An aspartate in a helix of the target, a DUF952 domain-containing protein from Algimonas, meets the starting antibody Fv backbone to backbone. The structures here are computed, as is every outcome, which reflects how a modelled interface is rated rather than any measurement.

Target: MPIDPTPTPSEPAFIYKIFSPADWATFQCDGLTHGSVLDQTDGFIHFSTIGQLQGTLDRHYATAAQIVLAEIDRTALNGSELCWESSRGGALFPHLYGSLPRSALRRHWILRPGSDGRYDVSAIG

Starting design: VH: QVQLVQSGSELKKPGASVRISCKASGYTYKGGRINWVRQAPGQGLEWMGWIGLYRGETTYAQAFTGRFVFSLDTSVNTAYLQINSLEAGDTAVYYCARRGHIDDDPGDYWGQGTLVTVSS VL: QSALTQPPSASGSPGQSVTISCTGTSSDIGGYNYVSWYQQHPGSAPKLIIYEVSKRPSGVPDRFSGSKSGNTASLTVSGLQAEDEADYYCSSYTSSATTVFGGGTKLTVL

Structure prediction before any mutation:
Amino acid sequence: MPIDPTPTPSEPAFIYKIFSPADWATFQCDGLTHGSVLDQTDGFIHFSTIGQLQGTLDRHYATAAQIVLAEIDRTALNGSELCWESSRGGALFPHLYGSLPRSALRRHWILRPGSDGRYDVSAIG
Amino acid sequence: QVQLVQSGSELKKPGASVRISCKASGYTYKGGRINWVRQAPGQGLEWMGWIGLYRGETTYAQAFTGRFVFSLDTSVNTAYLQINSLEAGDTAVYYCARRGHIDDDPGDYWGQGTLVTVSS
Amino acid sequence: QSALTQPPSASGSPGQSVTISCTGTSSDIGGYNYVSWYQQHPGSAPKLIIYEVSKRPSGVPDRFSGSKSGNTASLTVSGLQAEDEADYYCSSYTSSATTVFGGGTKLTVL
Repeated sequence: MPIDPTPTPSEPAFIYKIFSPADWATFQCDGLTHGSVLDQTDGFIHFSTIGQLQGTLDRHYATAAQIVLAEIDRTALNGSELCWESSRGGALFPHLYGSLPRSALRRHWILRPGSDGRYDVSAIG
Repeated sequence: QVQLVQSGSELKKPGASVRISCKASGYTYKGGRINWVRQAPGQGLEWMGWIGLYRGETTYAQAFTGRFVFSLDTSVNTAYLQINSLEAGDTAVYYCARRGHIDDDPGDYWGQGTLVTVSS
Repeated sequence: QSALTQPPSASGSPGQSVTISCTGTSSDIGGYNYVSWYQQHPGSAPKLIIYEVSKRPSGVPDRFSGSKSGNTASLTVSGLQAEDEADYYCSSYTSSATTVFGGGTKLTVL
């Protein structure tokens, strides 16, 4: 018999926010963000796990010339505001029903697409 | 699947009030906004505003800051549009609409529309 | 207040391409990349066909394409088919954190 199955995946310590350069500049200036226009329209800030990043970039950022990828310490966020909710594809994504403080930021990368037009996030993590 | 189902058509006299419901189902998260959109007969779409599903916050387009009231009953996942002191010019189809998930390929979801006719 | 300006009608023959314009200001189309296009057949609710200027929701054929230049967004429908006969509306996010629609374009397939 196989060894007991691994526990249901726990919430990861780090989650990722993709910023436009303009939204990044505003976040740095203000010390917090309520998210992009789309985040605000949805009523929460969208994040990705490390495993979700490539898909999000490919699906939604294929024509972006540059992004800023922010690694966020999930444990620095208000846990009652962070919800793991199903997308239309069924996967659970972290959604923050509140503001993202700069104090939760661990590191960031300024990324441009490679010659194939895709962002390479394989070295992140 | 997300679905928005609106209440049936209404025939009202000037001065009366009407309340249109928009029941949401099939969504898997707490947030989002219900947008209200008006379309008078033979005319284009007018954005009226929205109500936030998590906190009930509202934004109204300037033309709709008076007699039009958005509300929620989260216990039955239903948004409401109330129109007070109805005028003949309020005759229109009223739609509720909601954006899909940004984490995926967002579509949108529209109710089937509710015709309100204001006639003496 | 600020409505987006669309031509009231457009037409083309099957197989041709047609482009519908949507002109706003720097406070909406010119300032943001949050332009959408909706298709509405008679008696039906609008259907989203383009979002964020040029992206298509799943299920929308690639013969629908969107773009913008300055304060003008454009919807191009190539390879026209009879079912493309409908009303088309643009919309944009505004600097007042509101949404505005264009006046609509009736597309006739000849």

HC and LC mark the antibody's heavy and light chains, and numbered residues without either label are the target's. Numbering is sequential along each chain, not by an antibody scheme. The starting design is the first running best.

What happens on changing HC aspartate 104 to glycine? This CDR-H3 aspartate hydrogen-bonds to Ser87 and the backbone of Arg88.

Prediction: The candidate ranks far lower, and no reliable binding arrangement emerges. Removing the side chain probably costs an anchor and loosens the loop.

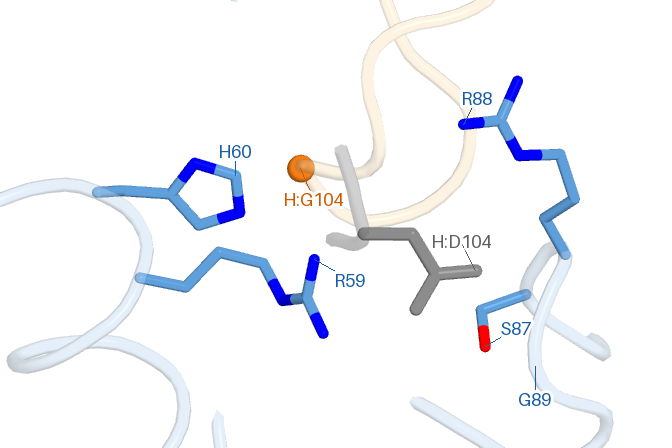
HC aspartate 104 to glycine, overlaid on the earlier pose near Ser87 and Arg88, with old in gray, new in orange and target in blue. Dashes in these pictures mark polar contacts in a single prediction; the text follows the consensus of the predictions, so the two can differ.

In CDR-H1, a glycine makes that backbone hydrogen bond with Asp42. How does HC glycine 32 to proline fare?

Prediction: It ranks far lower, and the antibody cannot be placed with confidence. Proline restricts the backbone and lacks an amide hydrogen, which may disrupt the pairing in this design.

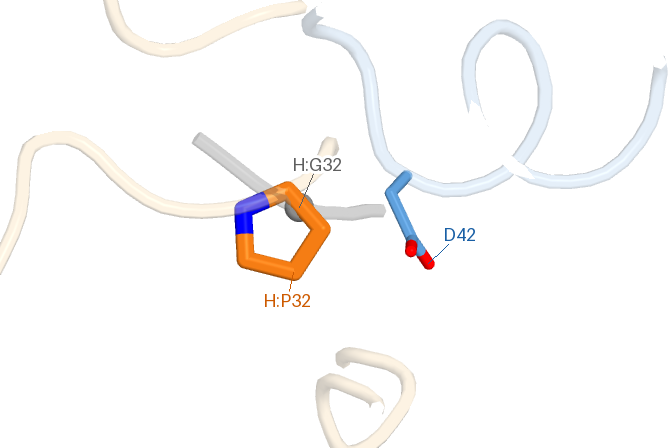
HC glycine 32 to proline, beside Asp42.

Its neighbor bonds through its backbone to Tyr97. What about HC glycine 31 to arginine?

Prediction: Far lower, again without a dependable pose. There may be too little room for a side chain.

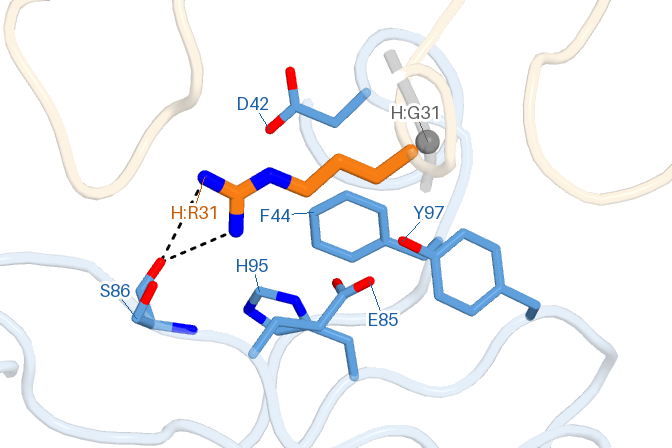
HC glycine 31 to arginine, near Phe44, Glu85 and Tyr97.

What comes of pairing HC tyrosine 54 to phenylalanine with LC tyrosine 93 to leucine? The first tyrosine, in CDR-H2, rests against Tyr97; the second, in CDR-L3, against Val37.

Prediction: The pair ranks higher and becomes the running best. The pose shifts, phenylalanine stays on Tyr97, and leucine reaches Leu38 and Thr41 as well as Val37. Leucine may fit this helical patch more snugly, though either edit could be responsible.

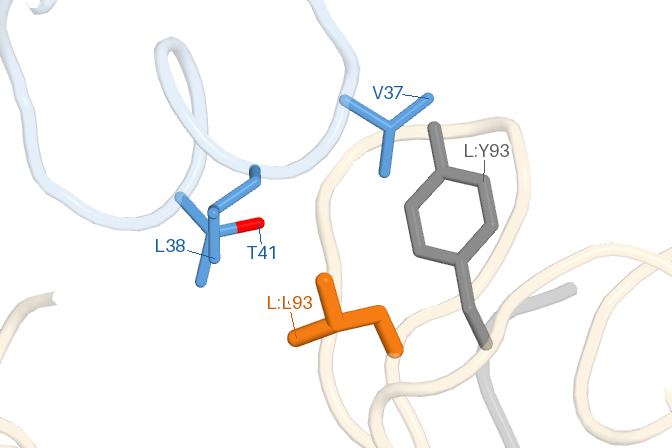
LC tyrosine 93 to leucine, with Val37, Leu38 and Thr41.

How about HC phenylalanine 54 to leucine, at Tyr97, with HC isoleucine 102 to phenylalanine? The CDR-H3 isoleucine lies against Leu38, His46 and His60, its backbone bonded to His60.

Prediction: The rank is about the same, so neither edit is kept. Both new residues retain the old partners, suggesting some tolerance among hydrophobic side chains.

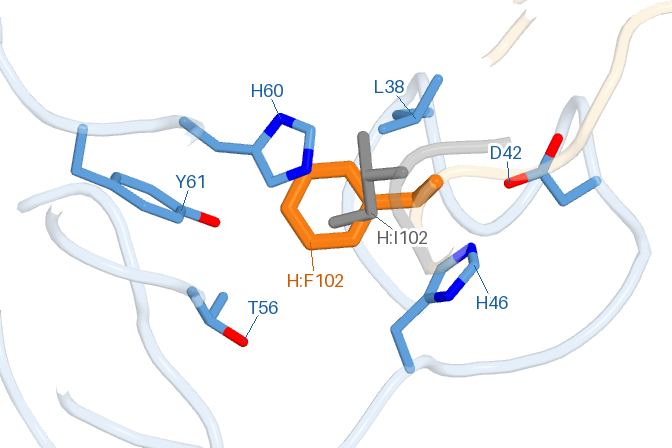
HC isoleucine 102 to phenylalanine, among Leu38, His46 and His60.

And HC isoleucine 102 to tryptophan, in that same pocket, with HC arginine 33 to histidine? The CDR-H1 arginine touches Thr41, Asp42 and Gly43 and bonds to the backbones of Gln40 and Thr41.

Prediction: This candidate ranks higher, and both edits carry forward. Histidine keeps all but the Gln40 bond. Tryptophan adds Thr56, Tyr61 and a side-chain hydrogen bond to His60. Its broad ring plausibly fills the pocket better, but the edits are not tested apart.

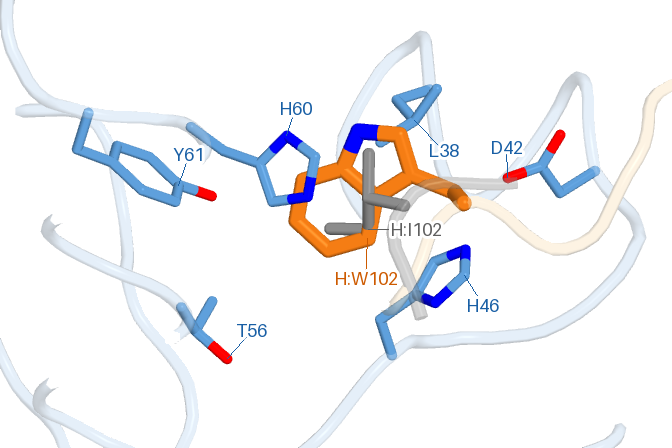
HC isoleucine 102 to tryptophan, with His46, Thr56, His60 and Tyr61.

What follows from HC glycine 31 to aspartate plus LC lysine 55 to arginine? The glycine's backbone bonds to Tyr97, and the CDR-L2 lysine bonds to the backbone of Arg59.

Prediction: Together they rank lower. Aspartate touches Tyr97 without that bond and presses against Glu85, while arginine keeps its bond but lies against Arg59. Each edit brings like charges together, so repulsion is a likely cost.

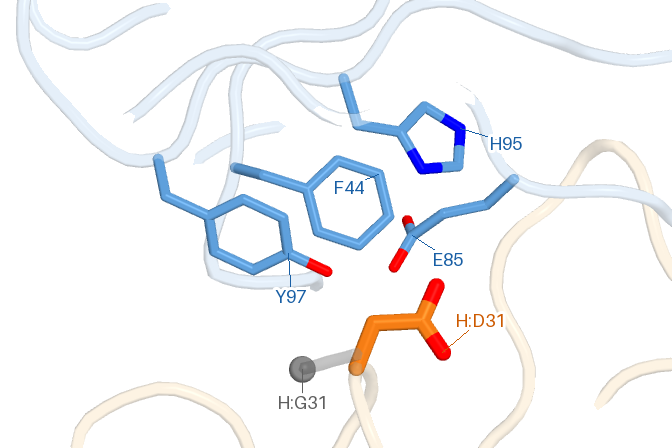
HC glycine 31 to aspartate, near Glu85 and Tyr97.

Where does HC phenylalanine 54 to isoleucine land, given that the ring leans on Tyr97?

Prediction: It ranks lower. Isoleucine still meets Tyr97, but neighboring HC Arg55 loses its salt bridge to Glu81. Since leucine was tolerated in a paired edit, branching close to the backbone may be the trouble.

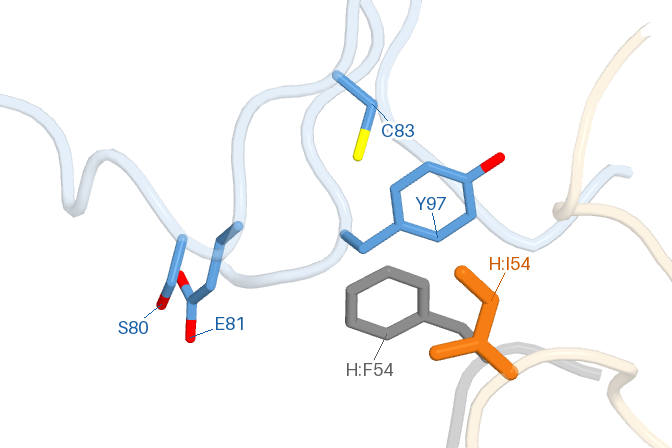
HC phenylalanine 54 to isoleucine, with Glu81, Cys83 and Tyr97.

What about HC arginine 55 to glutamine with LC alanine 97 to proline? The arginine pairs with Glu81 and bonds to the backbone of Tyr97; the CDR-L3 alanine touches Gln40.

Prediction: The result is a lower rank. Proline stays against Gln40, whereas glutamine finds no lasting partner. The missing salt bridge is a plausible cause, though proline may contribute.

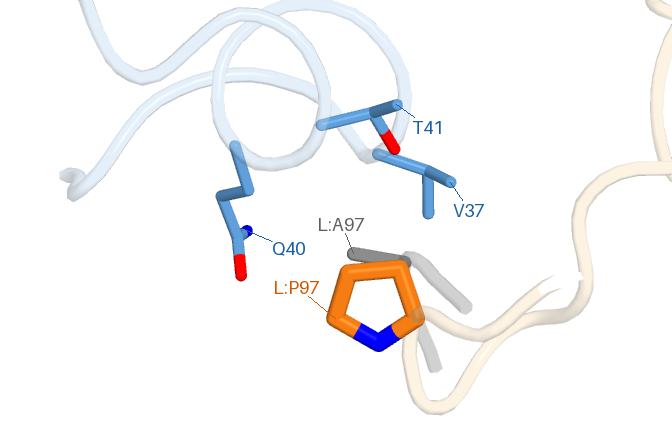
LC alanine 97 to proline, near Val37, Gln40 and Thr41.

How does a candidate fare with HC tyrosine 29 to phenylalanine and LC tyrosine 32 to lysine? The former tyrosine, in CDR-H1, contacts Phe44 and Glu85; the latter, in CDR-L1, contacts Val37.

Prediction: It ranks lower than the running best. Neither replacement holds on to the target, and nearby CDR-H1 hydrogen bonds disappear. Lost packing on either side could explain the drop.

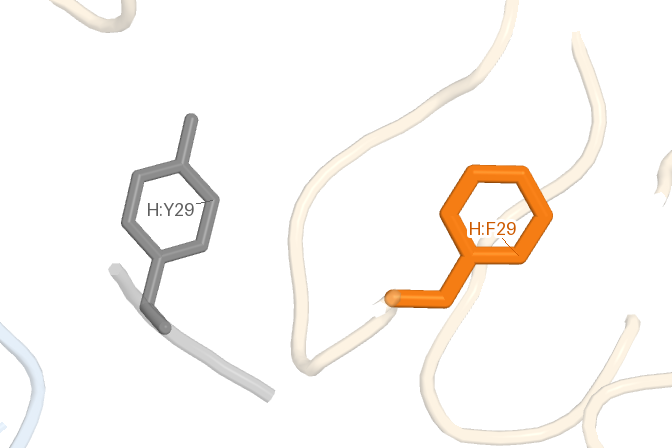
HC tyrosine 29 to phenylalanine, with the old binder overlaid on the new pose and no target residue near enough to draw.

What does HC glycine 32 to proline do in the present running best, where the glycine only grazes Asp42, Phe44 and Tyr97?

Prediction: This time it ranks higher and is kept. Proline brushes the same residues, while HC His33 gains a backbone bond with Asp42. With the glycine's own bond already gone, proline may stiffen the loop at little cost.

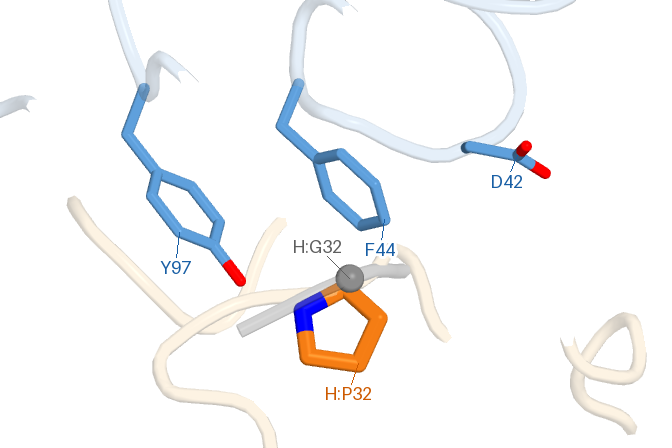
HC glycine 32 to proline, with Asp42, Phe44 and Tyr97.

What is the effect of HC aspartate 104 to asparagine? The aspartate now sits against Ser87 and Arg88 and bonds to the backbones of Arg88 and Gly89.

Prediction: The edit ranks lower. Asparagine retains only the Ser87 contact, perhaps because a small neutral amide holds this loop less well than a carboxylate.

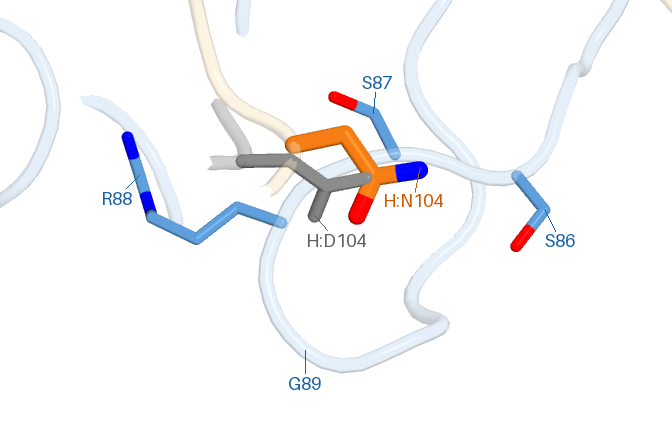
HC aspartate 104 to asparagine, beside Ser87, Arg88 and Gly89.

And HC tryptophan 102 to asparagine? The tryptophan nestles among Leu38, His46, His60 and Tyr61, hydrogen-bonded to His60.

Prediction: Asparagine ranks lower. It leaves those partners and touches Ser87 instead, probably being too small and polar for the pocket.

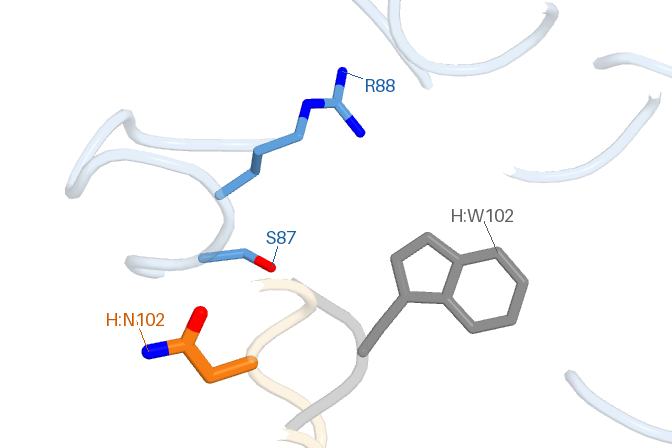
HC tryptophan 102 to asparagine near Ser87 and Arg88, with the old binder overlaid on the new pose.

What of HC aspartate 103 to methionine with LC glutamate 52 to asparagine? The aspartate contacts Phe93, and the CDR-L2 glutamate hydrogen-bonds to His60.

Prediction: The rank hardly moves, and the running best stands. Methionine adds Thr56 and Arg59 to Phe93, but His60 loses bonds to the side chains at LC 52 and HC 102. Gains and losses may cancel.

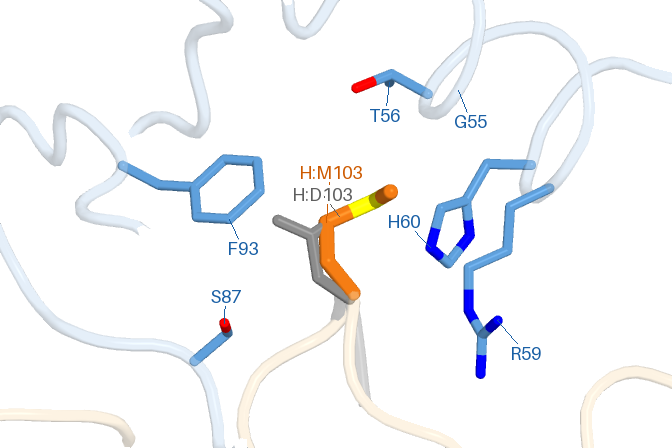
HC aspartate 103 to methionine, with Thr56, Arg59 and Phe93.

Where do HC tyrosine 27 to aspartate and HC arginine 99 to glutamine lead? The tyrosine skims Ile3, and the CDR-H3 arginine forms a salt bridge with Asp42.

Prediction: The candidate ranks far lower. The pose shifts, and neither new residue keeps a stable contact. Losing the bridge to Asp42 seems the likelier cause, although the tyrosine might also support its own loop.

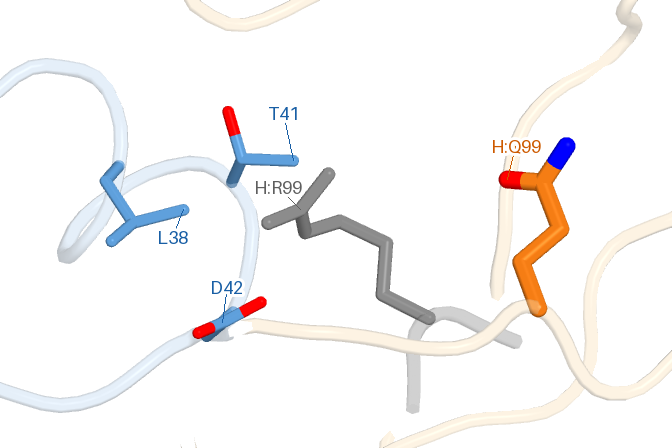
HC arginine 99 to glutamine, near Leu38, Thr41 and Asp42.

How does HC aspartate 104 to tyrosine compare, replacing the residue that touches Ser87 and Arg88 and bonds to that loop's backbone?

Prediction: It ranks about level and is not adopted. Tyrosine loses the hydrogen bonds but still covers both residues. Its larger surface may compensate as glycine and asparagine cannot.

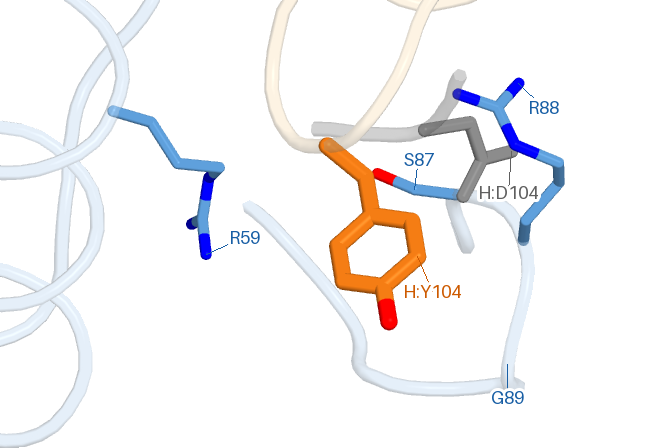
HC aspartate 104 to tyrosine, beside Ser87, Arg88 and Gly89.

What happens with HC tyrosine 29 to serine, where the ring lies against Phe44, Glu85 and His95?

Prediction: Serine ranks higher and joins the running best. It touches Glu85 and hydrogen-bonds to it. A hydroxyl on a short side chain may suit that carboxylate; phenylalanine, which has none, lost contact in its paired edit.

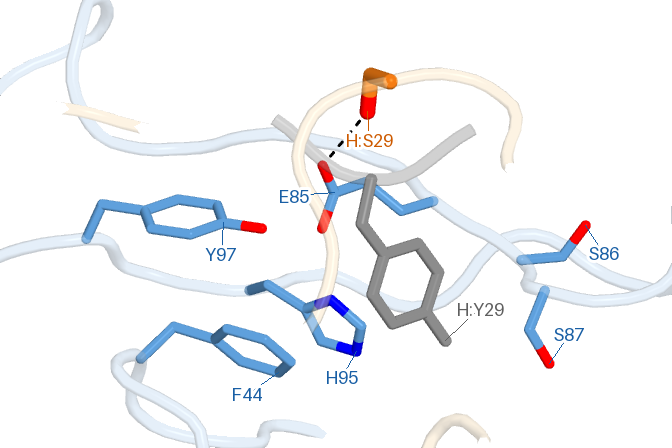
HC tyrosine 29 to serine, with Phe44, Glu85 and His95.

That candidate is the overall best, ranking far higher than the start, with a confidently predicted interface. It carries HC Ser29, HC Pro32, HC His33, HC Phe54, HC Trp102 and LC Leu93.

Final design: VH: QVQLVQSGSELKKPGASVRISCKASGYTSKGPHINWVRQAPGQGLEWMGWIGLFRGETTYAQAFTGRFVFSLDTSVNTAYLQINSLEAGDTAVYYCARRGHWDDDPGDYWGQGTLVTVSS VL: QSALTQPPSASGSPGQSVTISCTGTSSDIGGYNYVSWYQQHPGSAPKLIIYEVSKRPSGVPDRFSGSKSGNTASLTVSGLQAEDEADYYCSSLTSSATTVFGGGTKLTVL

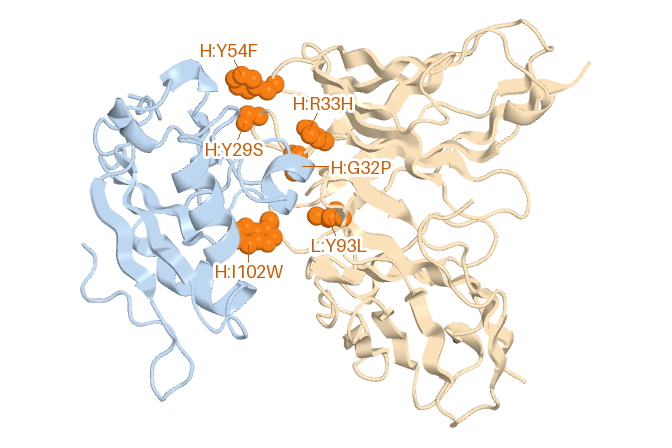
The final complex, with the target pale blue, the binder pale orange and side chains that differ from the start as orange spheres.

So what does this target want? The predictions favor a large hydrophobic side chain at HC 102, with tryptophan filling the pocket of Leu38, His46, Thr56, His60 and Tyr61. They favor keeping arginines at HC 99 and HC 55, opposite Asp42 and Glu81, and leucine at LC 93 against the helix, though that evidence comes from paired edits. Phenylalanine at HC 54 suits Tyr97, and either aspartate or tyrosine serves at HC 104. Along CDR-H1 they favor serine at HC 29 for Glu85, glycine at HC 31, and proline at HC 32 in a setting where HC His33 can supply the backbone bond to Asp42.

The predictions disfavor charged residues at HC 31, isoleucine at HC 54, a small polar residue at HC 102, and glycine or asparagine at HC 104. They also caution against proline where the residue it replaces still makes a backbone bond to the target.